# Tuning a minibinder for a GreA/GreB domain protein

The target is a transcription elongation factor GreA/GreB C-terminal domain-containing protein from Gammaproteobacteria.

Target sequence: MLIPKMVKRVGMDKTLLLEQMITALEETHQGAVEAALRAYNTATNDENVAENQYDTLALEASYLAHGQAQRVAECEADILAFKKIDMAADTEKKVVTLGCLIQLIDEDDNNRYVFFAPSAGGLKIRFDDKDIIVVTPTSPLGEALIGRELHDDVNVHIGSQIINYEIALIS

Starting binder: GEREKLIEKLEGQIRALQEILASSAESQKEMRAIVAAAAKTSGEDHARAKQVLSIPNMVHGFTEDVLEETQEKLRAAQ

The two are predicted to dock like this:
Amino acid sequence: MLIPKMVKRVGMDKTLLLEQMITALEETHQGAVEAALRAYNTATNDENVAENQYDTLALEASYLAHGQAQRVAECEADILAFKKIDMAADTEKKVVTLGCLIQLIDEDDNNRYVFFAPSAGGLKIRFDDKDIIVVTPTSPLGEALIGRELHDDVNVHIGSQIINYEIALIS
Amino acid sequence: GEREKLIEKLEGQIRALQEILASSAESQKEMRAIVAAAAKTSGEDHARAKQVLSIPNMVHGFTEDVLEETQEKLRAAQ
């Protein structure tokens, strides 16, 4: 007895979603590497034009190159962290934990889809005709979600405003 | 005068460079830890992480060179 629609599960979709997020992080990582190399090459190619009165260029190059190198390290760490996410956890989850795909409903009955992850907050993926955003425990929304249960109401403080969500699904 | 302004400028640049170096050294430590963690994941992840480890190392070395040059200019101005 086969019911084709019944055998296609959200859990299979989460594996594909995770793969898409890792691919997007790899693209970001490659961009960061290229930017770091450009900053470094520019800094070292300009070393012969520096004079005492123009030394701010070397300081600015140092800031830029360091920032780009730091971004490379962050992207690499993000890729590894995402590869360690355990997607085999309980499929009927009641509590928000890392690796959960969460459906939130706002006050206007609009759906918001978030993936609760250890890093890479703000990463946006278009998946299954939904816009999914990565949320980390240290973000305002992530802090409001920690330890919450299915159907809980959560209040998120953004600036002077409070946004209310209901947790409609945890998968 | 101009000499005192140059000394002040160079001292400020040295402080900024020293802050960059401290942060850059932490980035080097972080990347080395990432390489070690990647070795536990897969050979492909390990190779990728090792290949990019050169970036924070090159940037740190560049900043060290800039600091040394700036310190020499300060000594000359004093």

Every structure and binding effect described here is predicted, not measured.

## 1. V59E

Q: Binder V59 lies against target A65, H66 and A69. What does V59E do?

A: The calculation strongly disfavors it and finds no reliable pose. Burying a charge against two alanines is probably too costly.

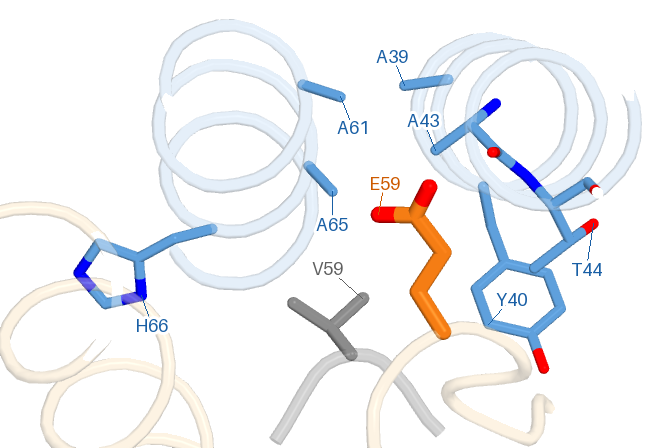
V59E overlaid on the earlier pose near target A65 and H66, with the old side chain gray, the new orange and target residues blue. These views use one predicted model apiece and draw its polar contacts as dashes; some don't hold up in repeat predictions, and the text doesn't count them.

## 2. D45M

Q: Binder D45 touches target L80 and forms a salt bridge with K83. How does D45M compare?

A: It comes out about even, so the start remains the incumbent. Methionine touches both residues, and a new bridge from binder R48 to target E26 may offset the lost one.

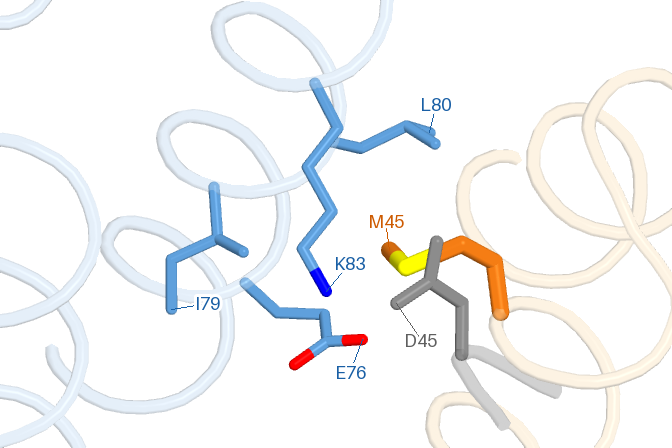
D45M beside target L80 and K83.

## 3. L10I+A16G+V52K

Q: Binder L10 grazes target D55, A16 meets target L59, and V52 meets target V72. What comes of L10I+A16G+V52K?

A: This mutant is disfavored. I10 makes no lasting contact, G16 only brushes the target, and K52 shifts to target H29 and V33. Glycine may weaken helix and packing alike, but no change is isolated.

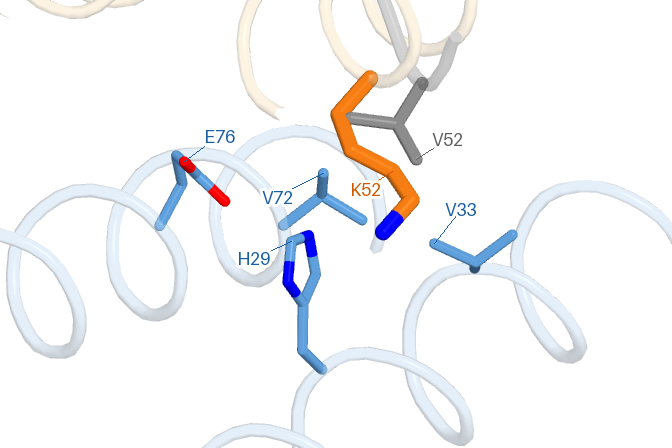
V52K among target H29, V33 and V72.

## 4. I20V+A38L+D45P

Q: Binder I20 contacts target S62, Y63 and H66; A38 and D45 share target L80, with D45 bridging to K83. How does I20V+A38L+D45P fare?

A: The calculation disfavors it. L38 additionally reaches target A81 and K84, but V20 loses target S62, P45 disengages, and binder R48 loses its bridge to target E76. Proline may also distort the second helix.

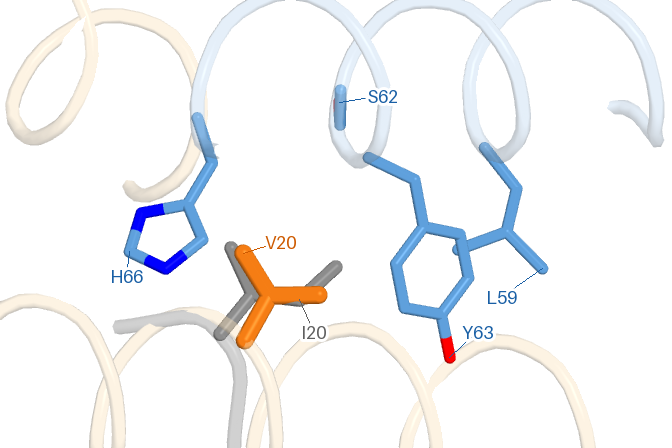
I20V near target S62, Y63 and H66.

## 5. A38S

Q: Binder A38 rests on target L80. Does A38S matter?

A: The calculation is essentially indifferent. Serine keeps that contact, probably because it is nearly as small.

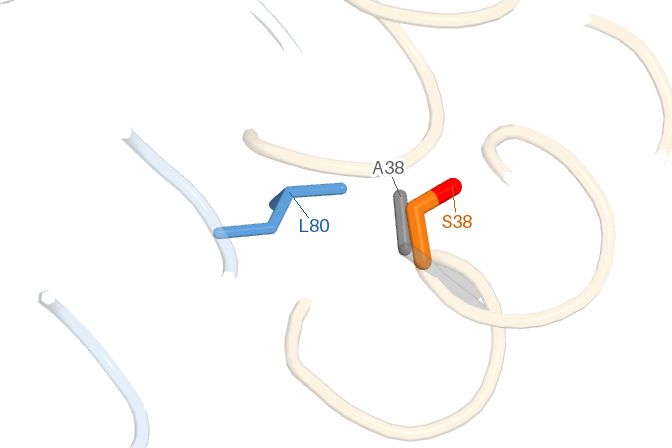
A38S beside target L80.

## 6. K9L+M31Q+R48L

Q: Binder K9 skims target D55 and T56, M31 touches target A73, and R48 meets target H29 while pairing with E76. What about K9L+M31Q+R48L?

A: It roughly ties, and the incumbent stays. L9 finds target Y54, Q31 keeps target A73, and L48 meets target I79. New nonpolar packing may balance the lost salt bridge.

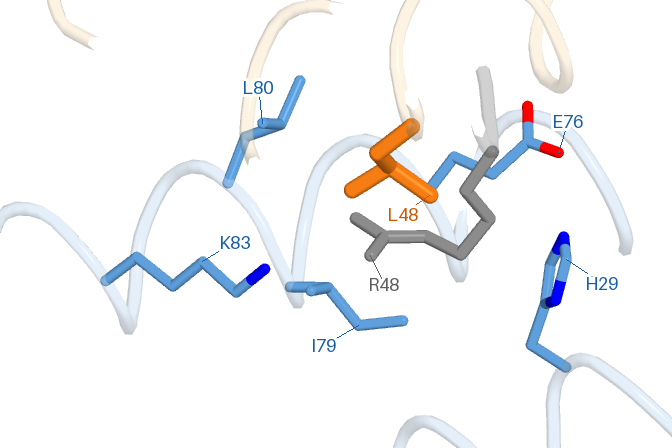
R48L among target H29, E76 and I79.

## 7. M31E

Q: Binder M31, on the first helix, sits against target A73. What follows from M31E?

A: The change is favored, giving a new incumbent. E31 keeps the contact, binder S27 gains a hydrogen bond to target Q70, and binder V52 and L53 reach target V33 and A73, respectively. The benefit may come from subtly reseating the helices.

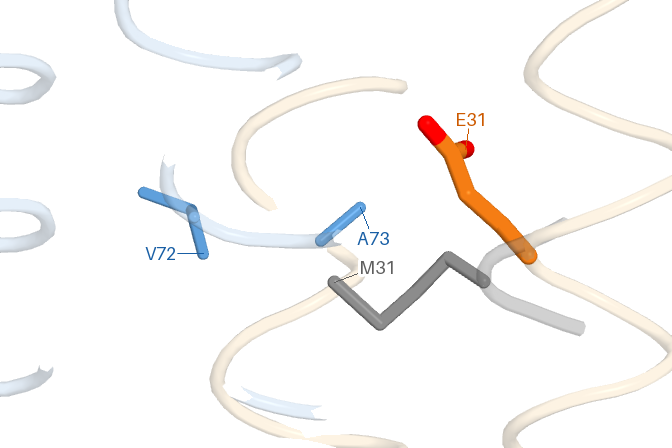
M31E near target V72 and A73.

## 8. I34K+P56L+F62Y

Q: Binder I34 covers target A73, E76 and A77; P56 touches target A69; F62 nestles among target Y40, A43, T44, A61 and S62. Where does I34K+P56L+F62Y land?

A: It is heavily disfavored, with no dependable pose. Lysine may suit the alanine-rich patch poorly, though any of the changes could contribute.

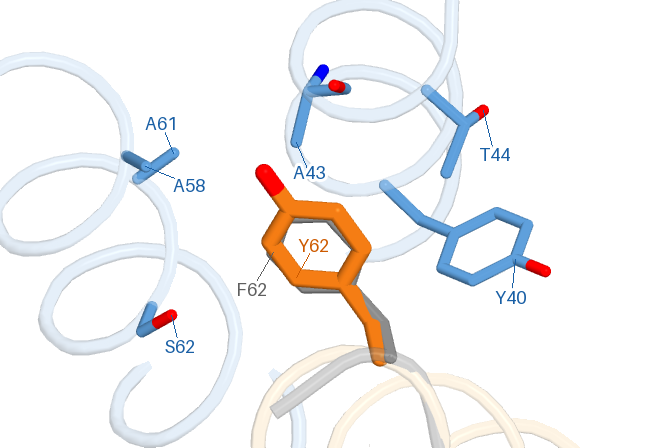
F62Y overlaid on the earlier pose near target Y40, A43 and T44.

## 9. I20L+T63I+E68K

Q: Binder I20 lies on target S62, Y63 and H66, T63 grazes target S62, and E68 has no regular partner. How is I20L+T63I+E68K judged?

A: The calculation strongly disfavors it. No convincing complex emerges, so contacts cannot explain why.

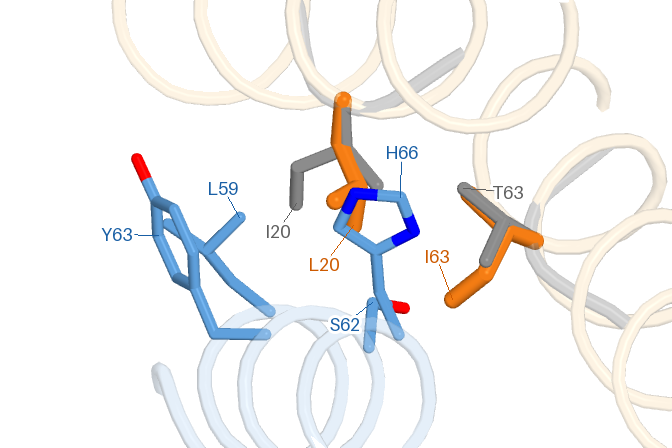
I20L and T63I overlaid on the earlier pose near target S62, Y63 and H66.

## 10. K9S+I34T+T63P

Q: Binder K9 hydrogen-bonds to the backbone of target Y54, I34 covers target A73, E76 and A77, and T63 skims target S62. What does K9S+I34T+T63P bring?

A: This mutant is sharply disfavored and cannot be placed reliably. Proline within the second helix is a plausible cause, since it breaks backbone hydrogen bonding.

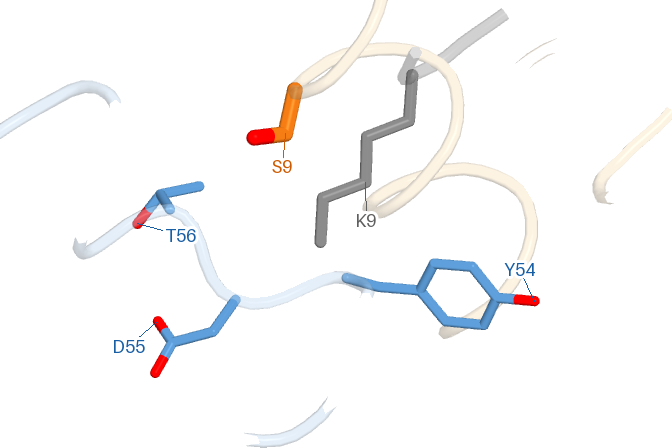
K9S overlaid on the earlier pose near target Y54, D55 and T56.

## 11. I20L+F62Y+T63I

Q: Binder I20, F62 and, faintly, T63 all touch target S62. What happens with I20L+F62Y+T63I?

A: It is strongly disfavored, without a trustworthy pose. It shares changes with mutants 8 and 9, but the overlap singles out none.

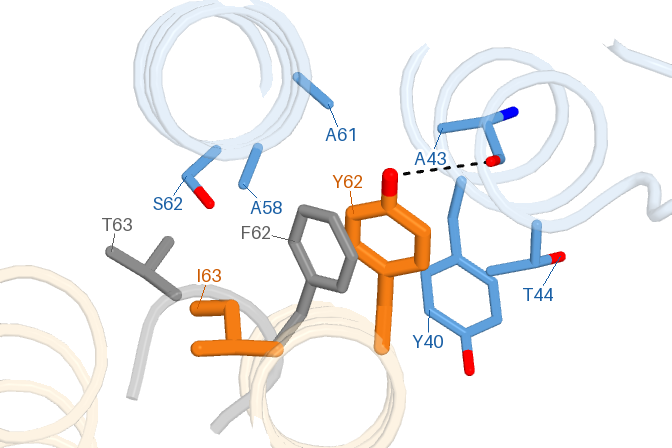
F62Y and T63I near target A43, T44 and S62.

## 12. I20L+V52T+F62Y

Q: Binder V52 contacts target H29, V33 and V72, while I20 and F62 flank target S62. How does I20L+V52T+F62Y do?

A: Favored by the calculation, it becomes the incumbent. L20 keeps isoleucine's partners. Hydrogen bonds form from T52 to target E76, Y62 to the backbone of target A43, and binder T63 to target H66, which releases its bond with binder S23. These hydroxyl bonds may explain the gain, and suspicion for mutant 11 shifts toward T63I.

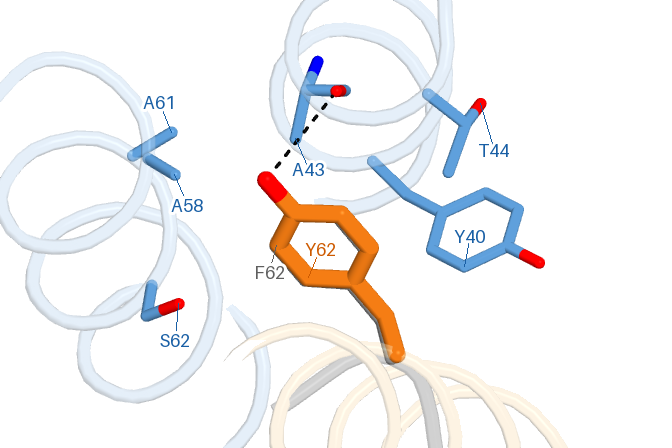
F62Y among target A43, T44 and S62.

## 13. K9M+E31R+R48M

Q: Binder K9 now brushes target Y54 and T56, E31 grazes target A73, and R48 touches target H29 and bridges to E76. What of K9M+E31R+R48M?

A: It is disfavored by a wide margin. M9 meets target Y54, R31 takes over the bridge, and M48 lies on target E76, I79 and L80. Binder I34 and A38 lose some packing, but the contacts do not clearly explain so large a drop.

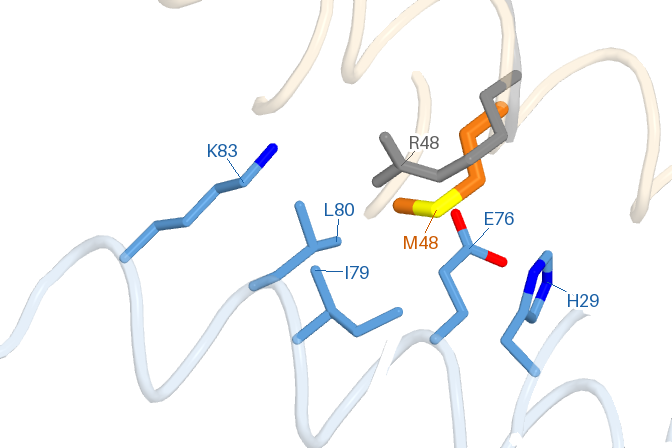
R48M beside target E76, I79 and L80.

## 14. T63I

Q: Binder T63 touches and hydrogen-bonds to target H66. What does T63I do alone?

A: The calculation strongly disfavors it, yielding no credible pose. This change could therefore account for mutants 9 and 11. Their incumbent lacked that hydrogen bond, so threonine's small size or general polarity probably matters too.

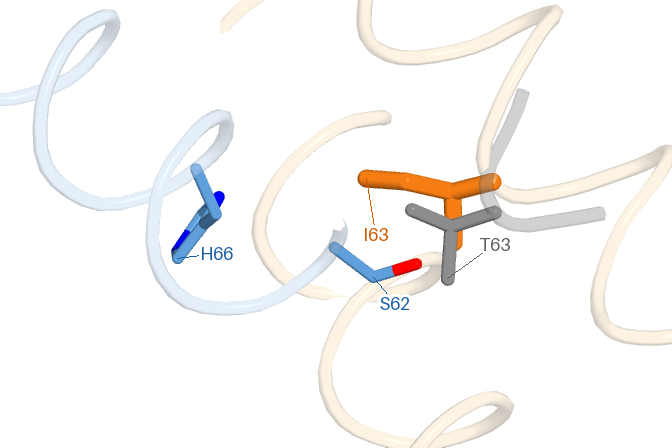
T63I near target S62 and H66.

## 15. E8A+K9S+A49S

Q: Binder E8 has no stable contact, K9 skims target Y54 and T56, and A49 rests on target E76. How does E8A+K9S+A49S rank?

A: It is heavily disfavored. The binder docks differently, with S9 at target A58, L59 and S62, and S49 at target I22 and K83. New hydrogen bonds there apparently cannot replace the previous fit.

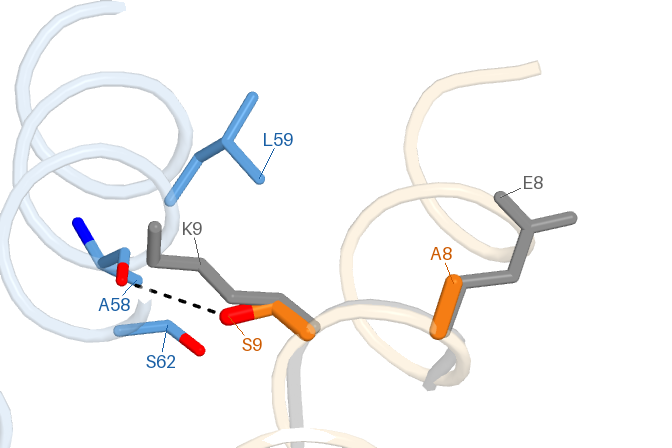
K9S and E8A near target A58, L59 and S62, with the old binder overlaid on the new pose.

## 16. K9N+L20I+P56L

Q: Binder K9 brushes target Y54 and T56, L20 contacts target S62, Y63 and H66, and P56 meets target A69. What results from K9N+L20I+P56L?

A: The calculation favors it, and it replaces the incumbent. N9 settles against target Y54, I20 and L56 keep their positions' partners, and binder S23 regains its bond to target H66, although binder I34 and A38 lose packing. Removing a mid-helix proline may help, but its share is not isolated.

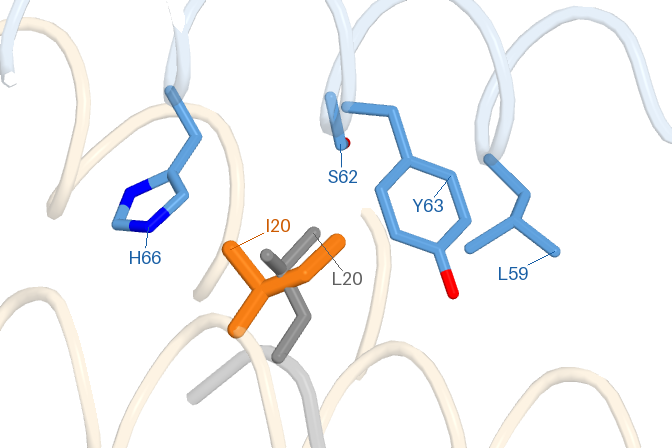
L20I among target S62, Y63 and H66.

## What the target wants

The best design is mutant 16, which carries K9N+M31E+V52T+P56L+F62Y relative to the start and is strongly favored over it.

Final binder: GEREKLIENLEGQIRALQEILASSAESQKEERAIVAAAAKTSGEDHARAKQTLSILNMVHGYTEDVLEETQEKLRAAQ

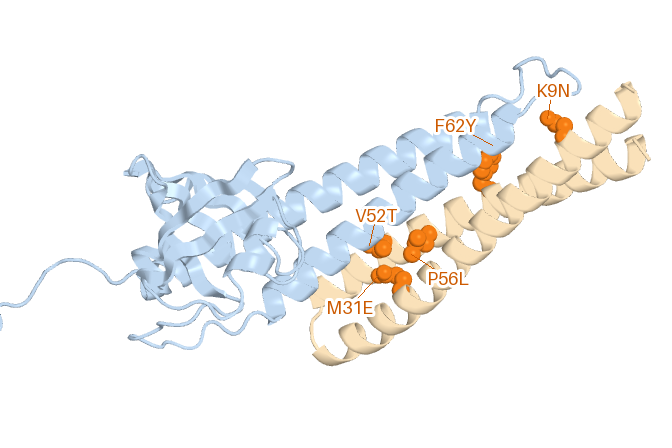
The final complex, with the target pale blue, the binder pale orange and side chains that differ from the start as orange spheres.

The predictions favor a nonpolar core: binder A16, L17 and I20 over the target's L59 to H66 stretch, and binder I55, L56, M58 and V59 along target V33, L37, Y40, A65 and A69. An aromatic ring at binder position 62 fits beside target A43 and T44.

Around that core, they favor keeping binder T63, with hydroxyls at S23, S27 and T52 for hydrogen bonds. Glutamate is preferred to methionine at position 31, despite ending up near target E76. Binder D45 and R48 bridge to target K83 and E26, though each was replaced in a mutant that roughly tied.

The clearest things to avoid are glutamate at binder position 59 and isoleucine at 63. New helical prolines or glycine, and polar replacements for I34, also look unfavorable, but that evidence comes only from combined changes.